Student: The target is a DUF559 domain-containing protein from the Rhizobium/Agrobacterium group: MADHTGKKASKRHPGKTAQARRLRRDETDAEYRLWYELKSRRLNDFKFSRQVPLGPYIADFVCREKMLIVELDGSQHASSTHDRQRTLWLNTQGYAVLRFWNHEIFEELSQTLDTILVVLNTGTFLPDHPDRYSPALATGNRHQ
The starting binder is an antibody Fv: VH: QITLKESGPTLVKPTQTLTLTCTFSGFSLRDTGAEISWIRQPPGKALEWLASISYFDPKDYNPSLKSRLTVTKDTSKNQVVLTMTNMDPVDTATYYCARETDEYFDYWGQGTLVTVSS VL: DIQMTQSPSSLSTSVGDRVTITCRASQDIGDYLAWYQQKPGKAPKLLIYDTDNLQSGVASRFSGSGSGTDFTFTISSLQPEDVATYFCQQTSRYPLTFGQGTKLEIK

Predicted starting complex, target first:
Amino acid sequence: MADHTGKKASKRHPGKTAQARRLRRDETDAEYRLWYELKSRRLNDFKFSRQVPLGPYIADFVCREKMLIVELDGSQHASSTHDRQRTLWLNTQGYAVLRFWNHEIFEELSQTLDTILVVLNTGTFLPDHPDRYSPALATGNRHQ
Amino acid sequence: QITLKESGPTLVKPTQTLTLTCTFSGFSLRDTGAEISWIRQPPGKALEWLASISYFDPKDYNPSLKSRLTVTKDTSKNQVVLTMTNMDPVDTATYYCARETDEYFDYWGQGTLVTVSS
Amino acid sequence: DIQMTQSPSSLSTSVGDRVTITCRASQDIGDYLAWYQQKPGKAPKLLIYDTDNLQSGVASRFSGSGSGTDFTFTISSLQPEDVATYFCQQTSRYPLTFGQGTKLEIK
Repeated sequence: MADHTGKKASKRHPGKTAQARRLRRDETDAEYRLWYELKSRRLNDFKFSRQVPLGPYIADFVCREKMLIVELDGSQHASSTHDRQRTLWLNTQGYAVLRFWNHEIFEELSQTLDTILVVLNTGTFLPDHPDRYSPALATGNRHQ
Repeated sequence: QITLKESGPTLVKPTQTLTLTCTFSGFSLRDTGAEISWIRQPPGKALEWLASISYFDPKDYNPSLKSRLTVTKDTSKNQVVLTMTNMDPVDTATYYCARETDEYFDYWGQGTLVTVSS
Repeated sequence: DIQMTQSPSSLSTSVGDRVTITCRASQDIGDYLAWYQQKPGKAPKLLIYDTDNLQSGVASRFSGSGSGTDFTFTISSLQPEDVATYFCQQTSRYPLTFGQGTKLEIK
């Protein structure tokens, strides 16, 4: 699978182990590190919301004006069938989905923000890979 | 159950510093990503947002009061503290702490009336 | 700063009547608007967020609409317990700002 660190994380017992608690904190810390950059229109005046209910799912970050969802993933989730079904459903609702690994938030934040800005400003992303960027699928009355 | 409660003095003199504590329960700033905000309401007047603070310590202040306001937190105690310097009788108001979600306030404390007079 | 202006400032009407309160923003705020109810001596209670989404536990007689700069809050059939002051708030950008309120009374 595409999970370059998931071998260790995927063996974790669910529940209250110290390791499980540390992993959840690390995932939460990445989300809040990105939120610090997005909050209060800090990223070029674009408005983001957090933890947005969309149908059966909760989206990490949403810019409603651009119909863009930004998602953060732990390495063990990158290729799961559930993640692909989730992304496809969101695409059918008119949202583009842009995905980053949690470690990219800590290690490559400037590039991450630049990538988000490219999508916000242009409505596209190159290269067009499903693991990074999944464009909206809705065709109705919308215009690009 | 989510609760917030304001505590601190109800009477201060002009020029003194006001310190109010918000004690909250039923949620975690870290786990929910929620923010704690301070809002005041002078008697018979509109609400005025003062400040917001999040878990990772980004803070936002009302620019009109920014030089007088400090907000801090102690996450081990589930507390947020507002400090407002150089109090004046026009600062008499009910002070609320509230949970902020996406810049709206879904849970409020009961409020505490602070009177500024000599 | 974004100024929020409500109309009317007060309103007196009968149980069962439809109530309409308007809120105007001094600049475009998209749909980033919340409505609150405040009873005397009490903290505000969130009723509606993002213009038209009812907060959990809020009665279905409350509704909101609008976008941009002009917004409307509606009570479809006024009940005795709805006597309160109602405030709008823009949630678009800091500083977060509130309307001056509309005091609602029953004749």
Where do they meet?

Tutor: At a largely basic site: target Lys39, Arg41, Arg42, Lys47, Arg50 and Arg64, alongside helical Asp29, Tyr32, Arg33 and Tyr36. Binder residues are marked VH or VL and numbered sequentially along each chain. All structures and outcomes here are computed, not measured. Each trial starts from the parent, the best design so far.

Student: I need a binder at least as good as the parent. Does VH Ala34Val clear that bar?

Tutor: Yes, it is predicted to match it. Either CDR-H1 side chain only grazes target Arg50. The parent stays.

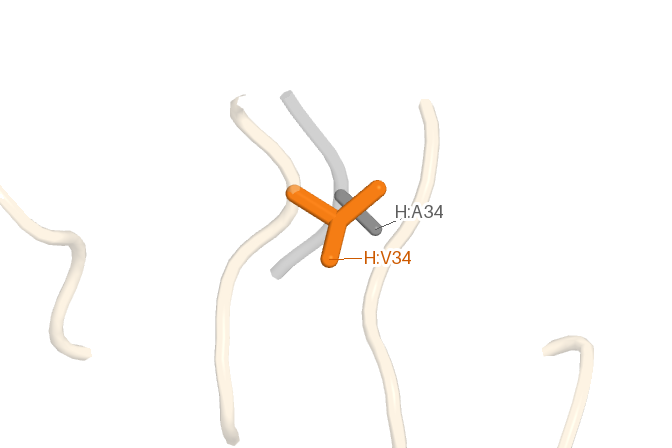
VH Ala34Val, with the old side chain gray and the new orange; target residues, blue in close-ups, are too distant to appear. Only one of the repeated predictions is pictured each time, with dashes for its possible hydrogen bonds; the text follows the consensus of the predictions, so the two can differ.

Student: Does VL Tyr94Glu change the hold on the target?

Tutor: Not really, in the model. This CDR-L3 position trades a hydrogen bond to target Lys39 and packing against Ser40 for a hydrogen bond to that serine. Tyrosine stays.

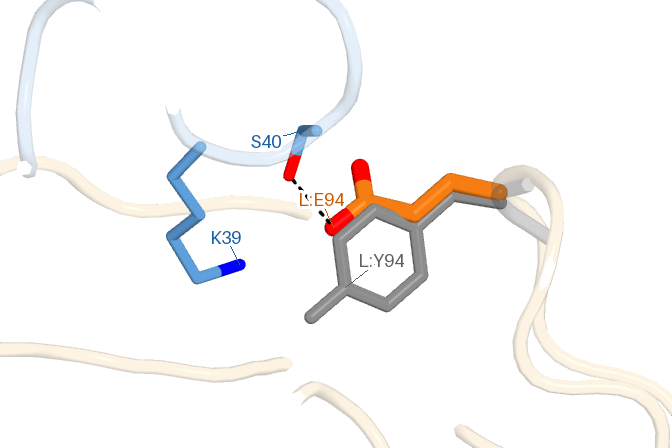
VL Tyr94Glu beside target Lys39 and Ser40.

Student: Does VH Arg30Ser weaken or strengthen the grip?

Tutor: Neither, by prediction, so it is dropped. CDR-H1 loses a salt bridge to target Asp29 but also escapes the like charge of target Arg25; these may cancel.

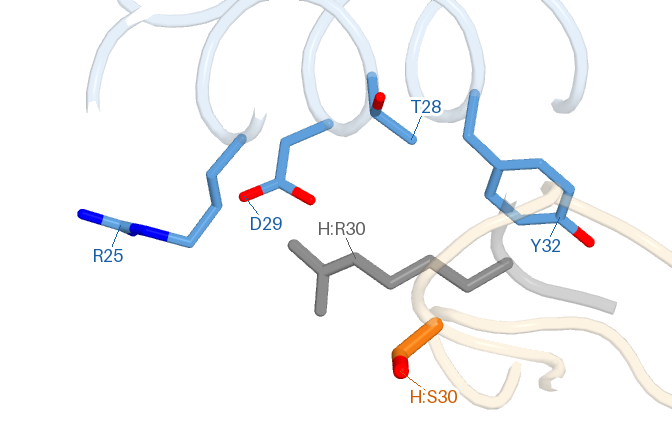
VH Arg30Ser with target Arg25, Thr28, Asp29 and Tyr32.

Student: Does VH Thr32Lys measure up to the parent?

Tutor: Yes, a predicted tie, leaving the parent unchanged. A backbone hydrogen bond to target Arg50 goes and lysine finds no lasting partner, though new contacts elsewhere may compensate.

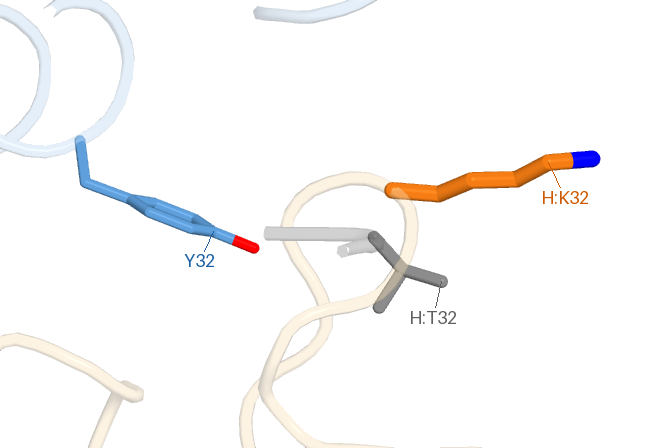
VH Thr32Lys near target Tyr32.

Student: Does VH Leu29Ser + VH Phe56Leu + VH Glu100Leu + VL Tyr32Phe hold on any differently?

Tutor: Yes, it is predicted to lose hold, and is discarded. VH Leu56 reaches target Arg33, but VH positions 29 and 100 lose faint contacts and the binder shifts. Target Arg64 loses both its packing with VL position 32 and its salt bridge to VL Asp31. No single swap can be blamed.

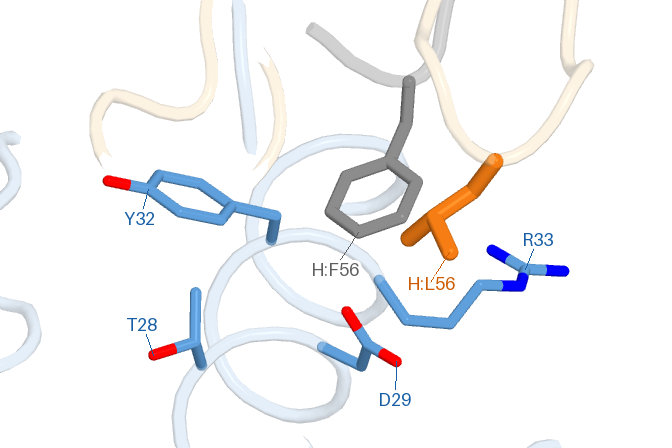
VH Phe56Leu with target Asp29, Tyr32 and Arg33.

Student: Does VL Tyr94Asp loosen or tighten the grip?

Tutor: Neither; the modelled grip is essentially unchanged. Like glutamate, aspartate hydrogen-bonds to target Ser40 without forming a salt bridge. The parent stays.

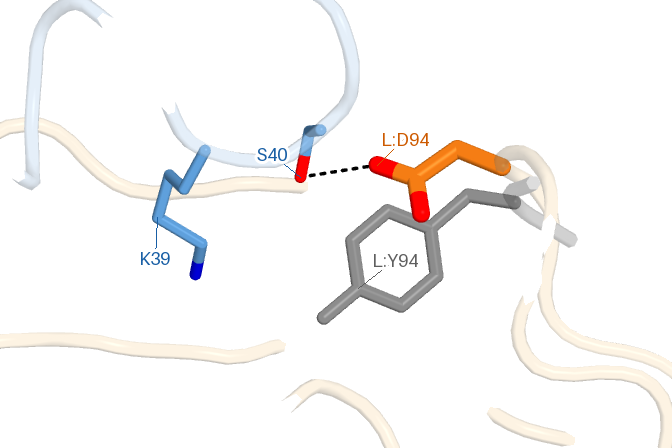
VL Tyr94Asp beside target Lys39 and Ser40.

Student: Does VH Phe56Ile + VH Pro58Leu + VL Asp52Ser + VL Tyr94Glu clear the bar?

Tutor: Yes, it surpasses the parent in predicted binding, and all four swaps carry forward. In CDR-H2, VH Ile56 and Leu58 keep their helix contacts and add packing against target Arg33. VL Glu94 now forms salt bridges with target Lys39 and Arg42, while VL Ser52 has no lasting contact. Since VL Tyr94Glu alone ties, any benefit from it seems to depend on the accompanying swaps.

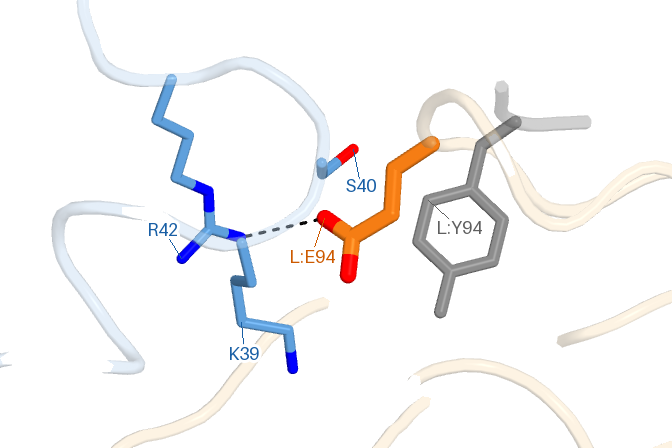
VL Tyr94Glu with target Lys39, Ser40 and Arg42.

Student: Does VH Gly33Ala + VH Lys59Gln + VL Asp50Asn + VL Arg93Pro alter the hold?

Tutor: Yes, the predicted hold is far weaker, so the parent stays. The VL swaps remove salt bridges to target Arg64 and Asp45; the VH swaps lose backbone hydrogen bonds to target Tyr32 and Tyr36. New packing apparently cannot replace these, though each swap's share is unknown.

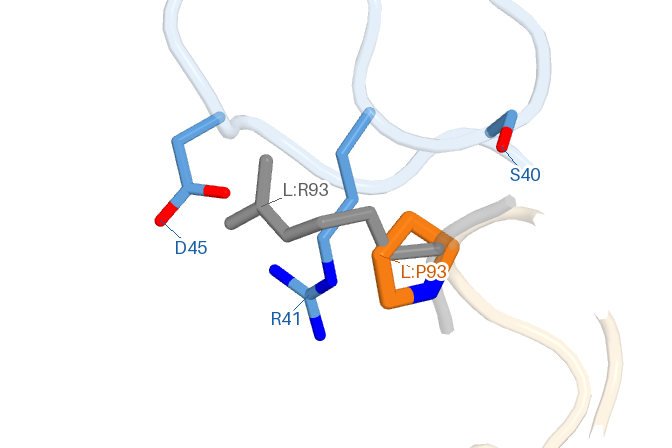
VL Arg93Pro with target Ser40, Arg41 and Asp45.

Student: Does VL Ser92Asp weaken or strengthen the grip?

Tutor: It strengthens the predicted grip, giving a new parent. A hydrogen bond to target Arg41 becomes a salt bridge with packing, and a backbone hydrogen bond to target Lys47 appears. An acid plausibly suits this basic loop better than a neutral hydroxyl.

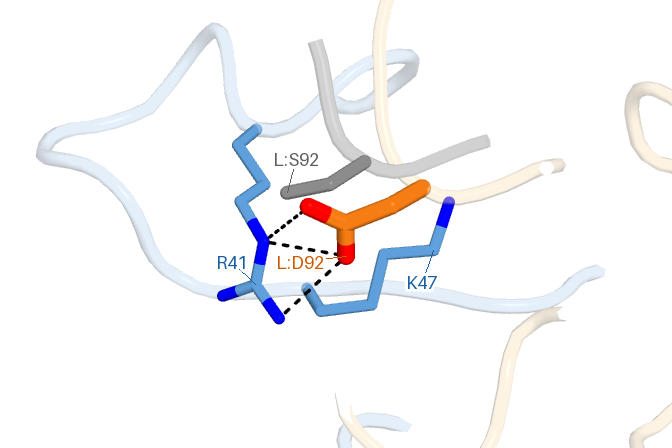
VL Ser92Asp beside target Arg41 and Lys47.

Student: Is VH Glu103Ser at least as good as the parent?

Tutor: No, it is predicted to fall far short. The CDR-H3 glutamate pairs with target Lys47, hydrogen-bonds to target Ser40 and rests against target Trp35. Serine merely brushes target Ser40, probably lacking both reach and charge. Glutamate stays.

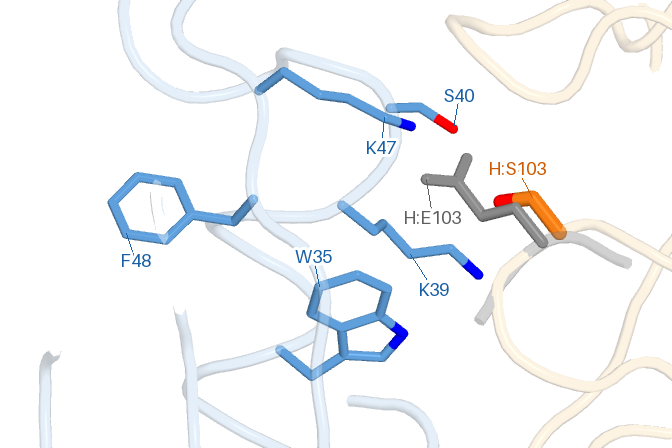
VH Glu103Ser with target Trp35, Ser40 and Lys47.

Student: With VL Tyr32Asp, is the hold any different?

Tutor: Yes, the computed hold drops sharply. This CDR-L1 position gains a salt bridge to target Lys47 but loses packing against target Arg64 and hydrogen bonds to target Arg64 and Glu65. The ring and hydroxyl seem worth more than added charge, and tyrosine stays.

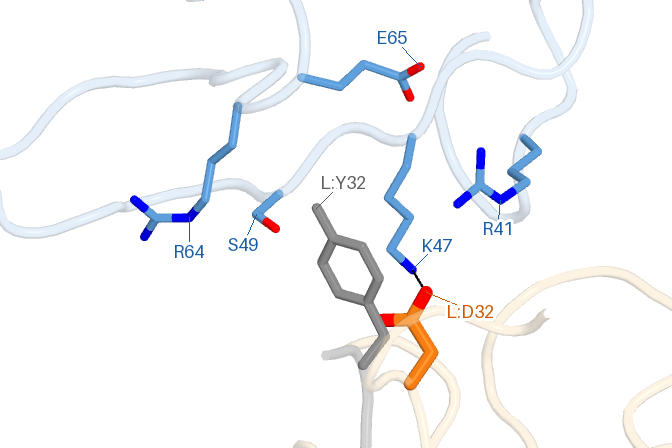
VL Tyr32Asp with target Lys47, Arg64 and Glu65.

Student: Does VH Ser54Gly + VH Ile56Asn + VH Thr101Asn + VL Asp31Tyr loosen or tighten the grip?

Tutor: Neither, in the prediction, so none is kept. The three VH positions lose contacts, including packing against target Asp29 and Arg33. VL Tyr31 replaces a salt bridge to target Arg64 with packing and a hydrogen bond, and VH Glu35 engages target Tyr32, perhaps offsetting the losses.

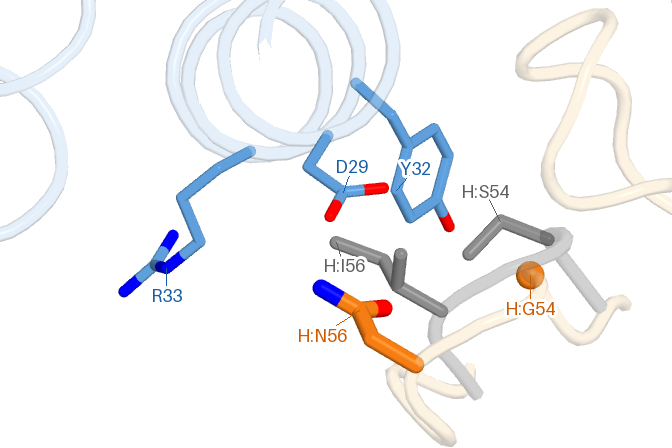
VH Ile56Asn + VH Ser54Gly with target Asp29, Tyr32 and Arg33.

Student: Does VH Tyr55Pro clear the bar?

Tutor: Yes, it is predicted to surpass the parent, and replaces it. Both residues lie against target Tyr32, so contacts do not explain the gain. Proline might stiffen CDR-H2 in a useful shape.

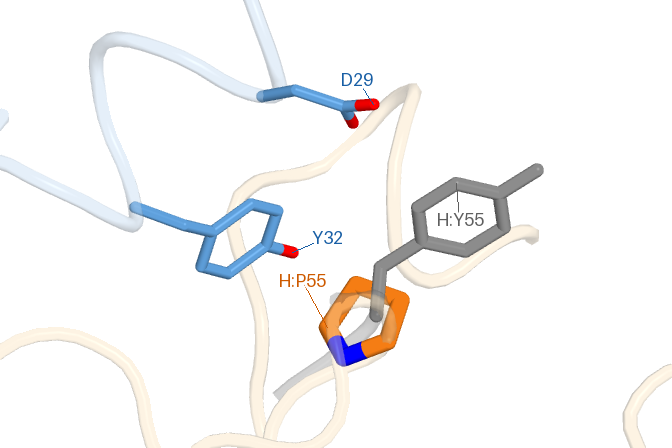
VH Tyr55Pro beside target Asp29 and Tyr32.

Student: Does VH Thr101Tyr change the hold?

Tutor: Not really, as modelled. Glancing contacts with target Trp35 and Arg50 give way to packing against target Met1 and Gln51, without evident benefit. Threonine stays.

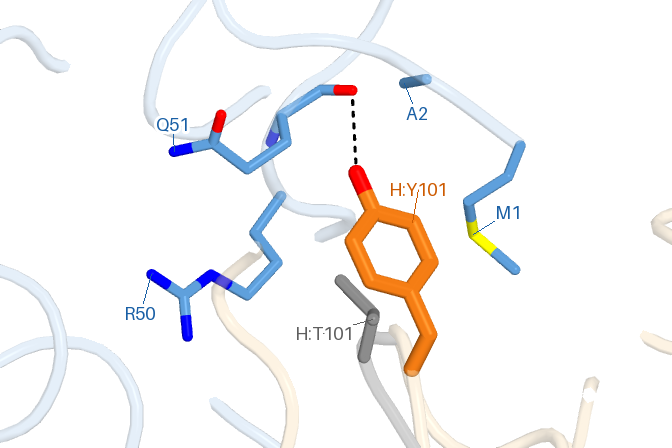
VH Thr101Tyr with target Met1, Arg50 and Gln51.

Student: Which design is best overall?

Tutor: The one carrying VH Tyr55Pro + VH Phe56Ile + VH Pro58Leu + VL Asp52Ser + VL Ser92Asp + VL Tyr94Glu. It has a confidently modelled interface and is predicted to bind far better than the start: VH: QITLKESGPTLVKPTQTLTLTCTFSGFSLRDTGAEISWIRQPPGKALEWLASISPIDLKDYNPSLKSRLTVTKDTSKNQVVLTMTNMDPVDTATYYCARETDEYFDYWGQGTLVTVSS VL: DIQMTQSPSSLSTSVGDRVTITCRASQDIGDYLAWYQQKPGKAPKLLIYDTSNLQSGVASRFSGSGSGTDFTFTISSLQPEDVATYFCQQTDREPLTFGQGTKLEIK

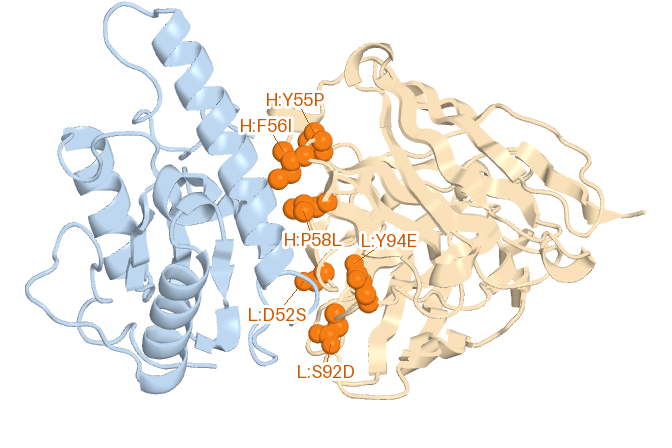
The final complex, target pale blue and binder pale orange, with changed side chains as orange spheres.

Student: What does this target want from a binder?

Tutor: The predictions favor well-placed acids facing its basic loop: VH Glu103 at target Lys47, VL Asp92 at target Arg41, and VH Asp60 and VL Glu94 at target Lys39 and Arg42. Along the target helix from Asp29 to Tyr36, they favor proline at VH 55, with aliphatic side chains at VH 56 and 58 supported only as part of a group. They also favor keeping VL Tyr32 against target Arg64. They argue against trading that ring for aspartate, shortening VH Glu103 to serine, or stripping several salt bridges and backbone hydrogen bonds at once.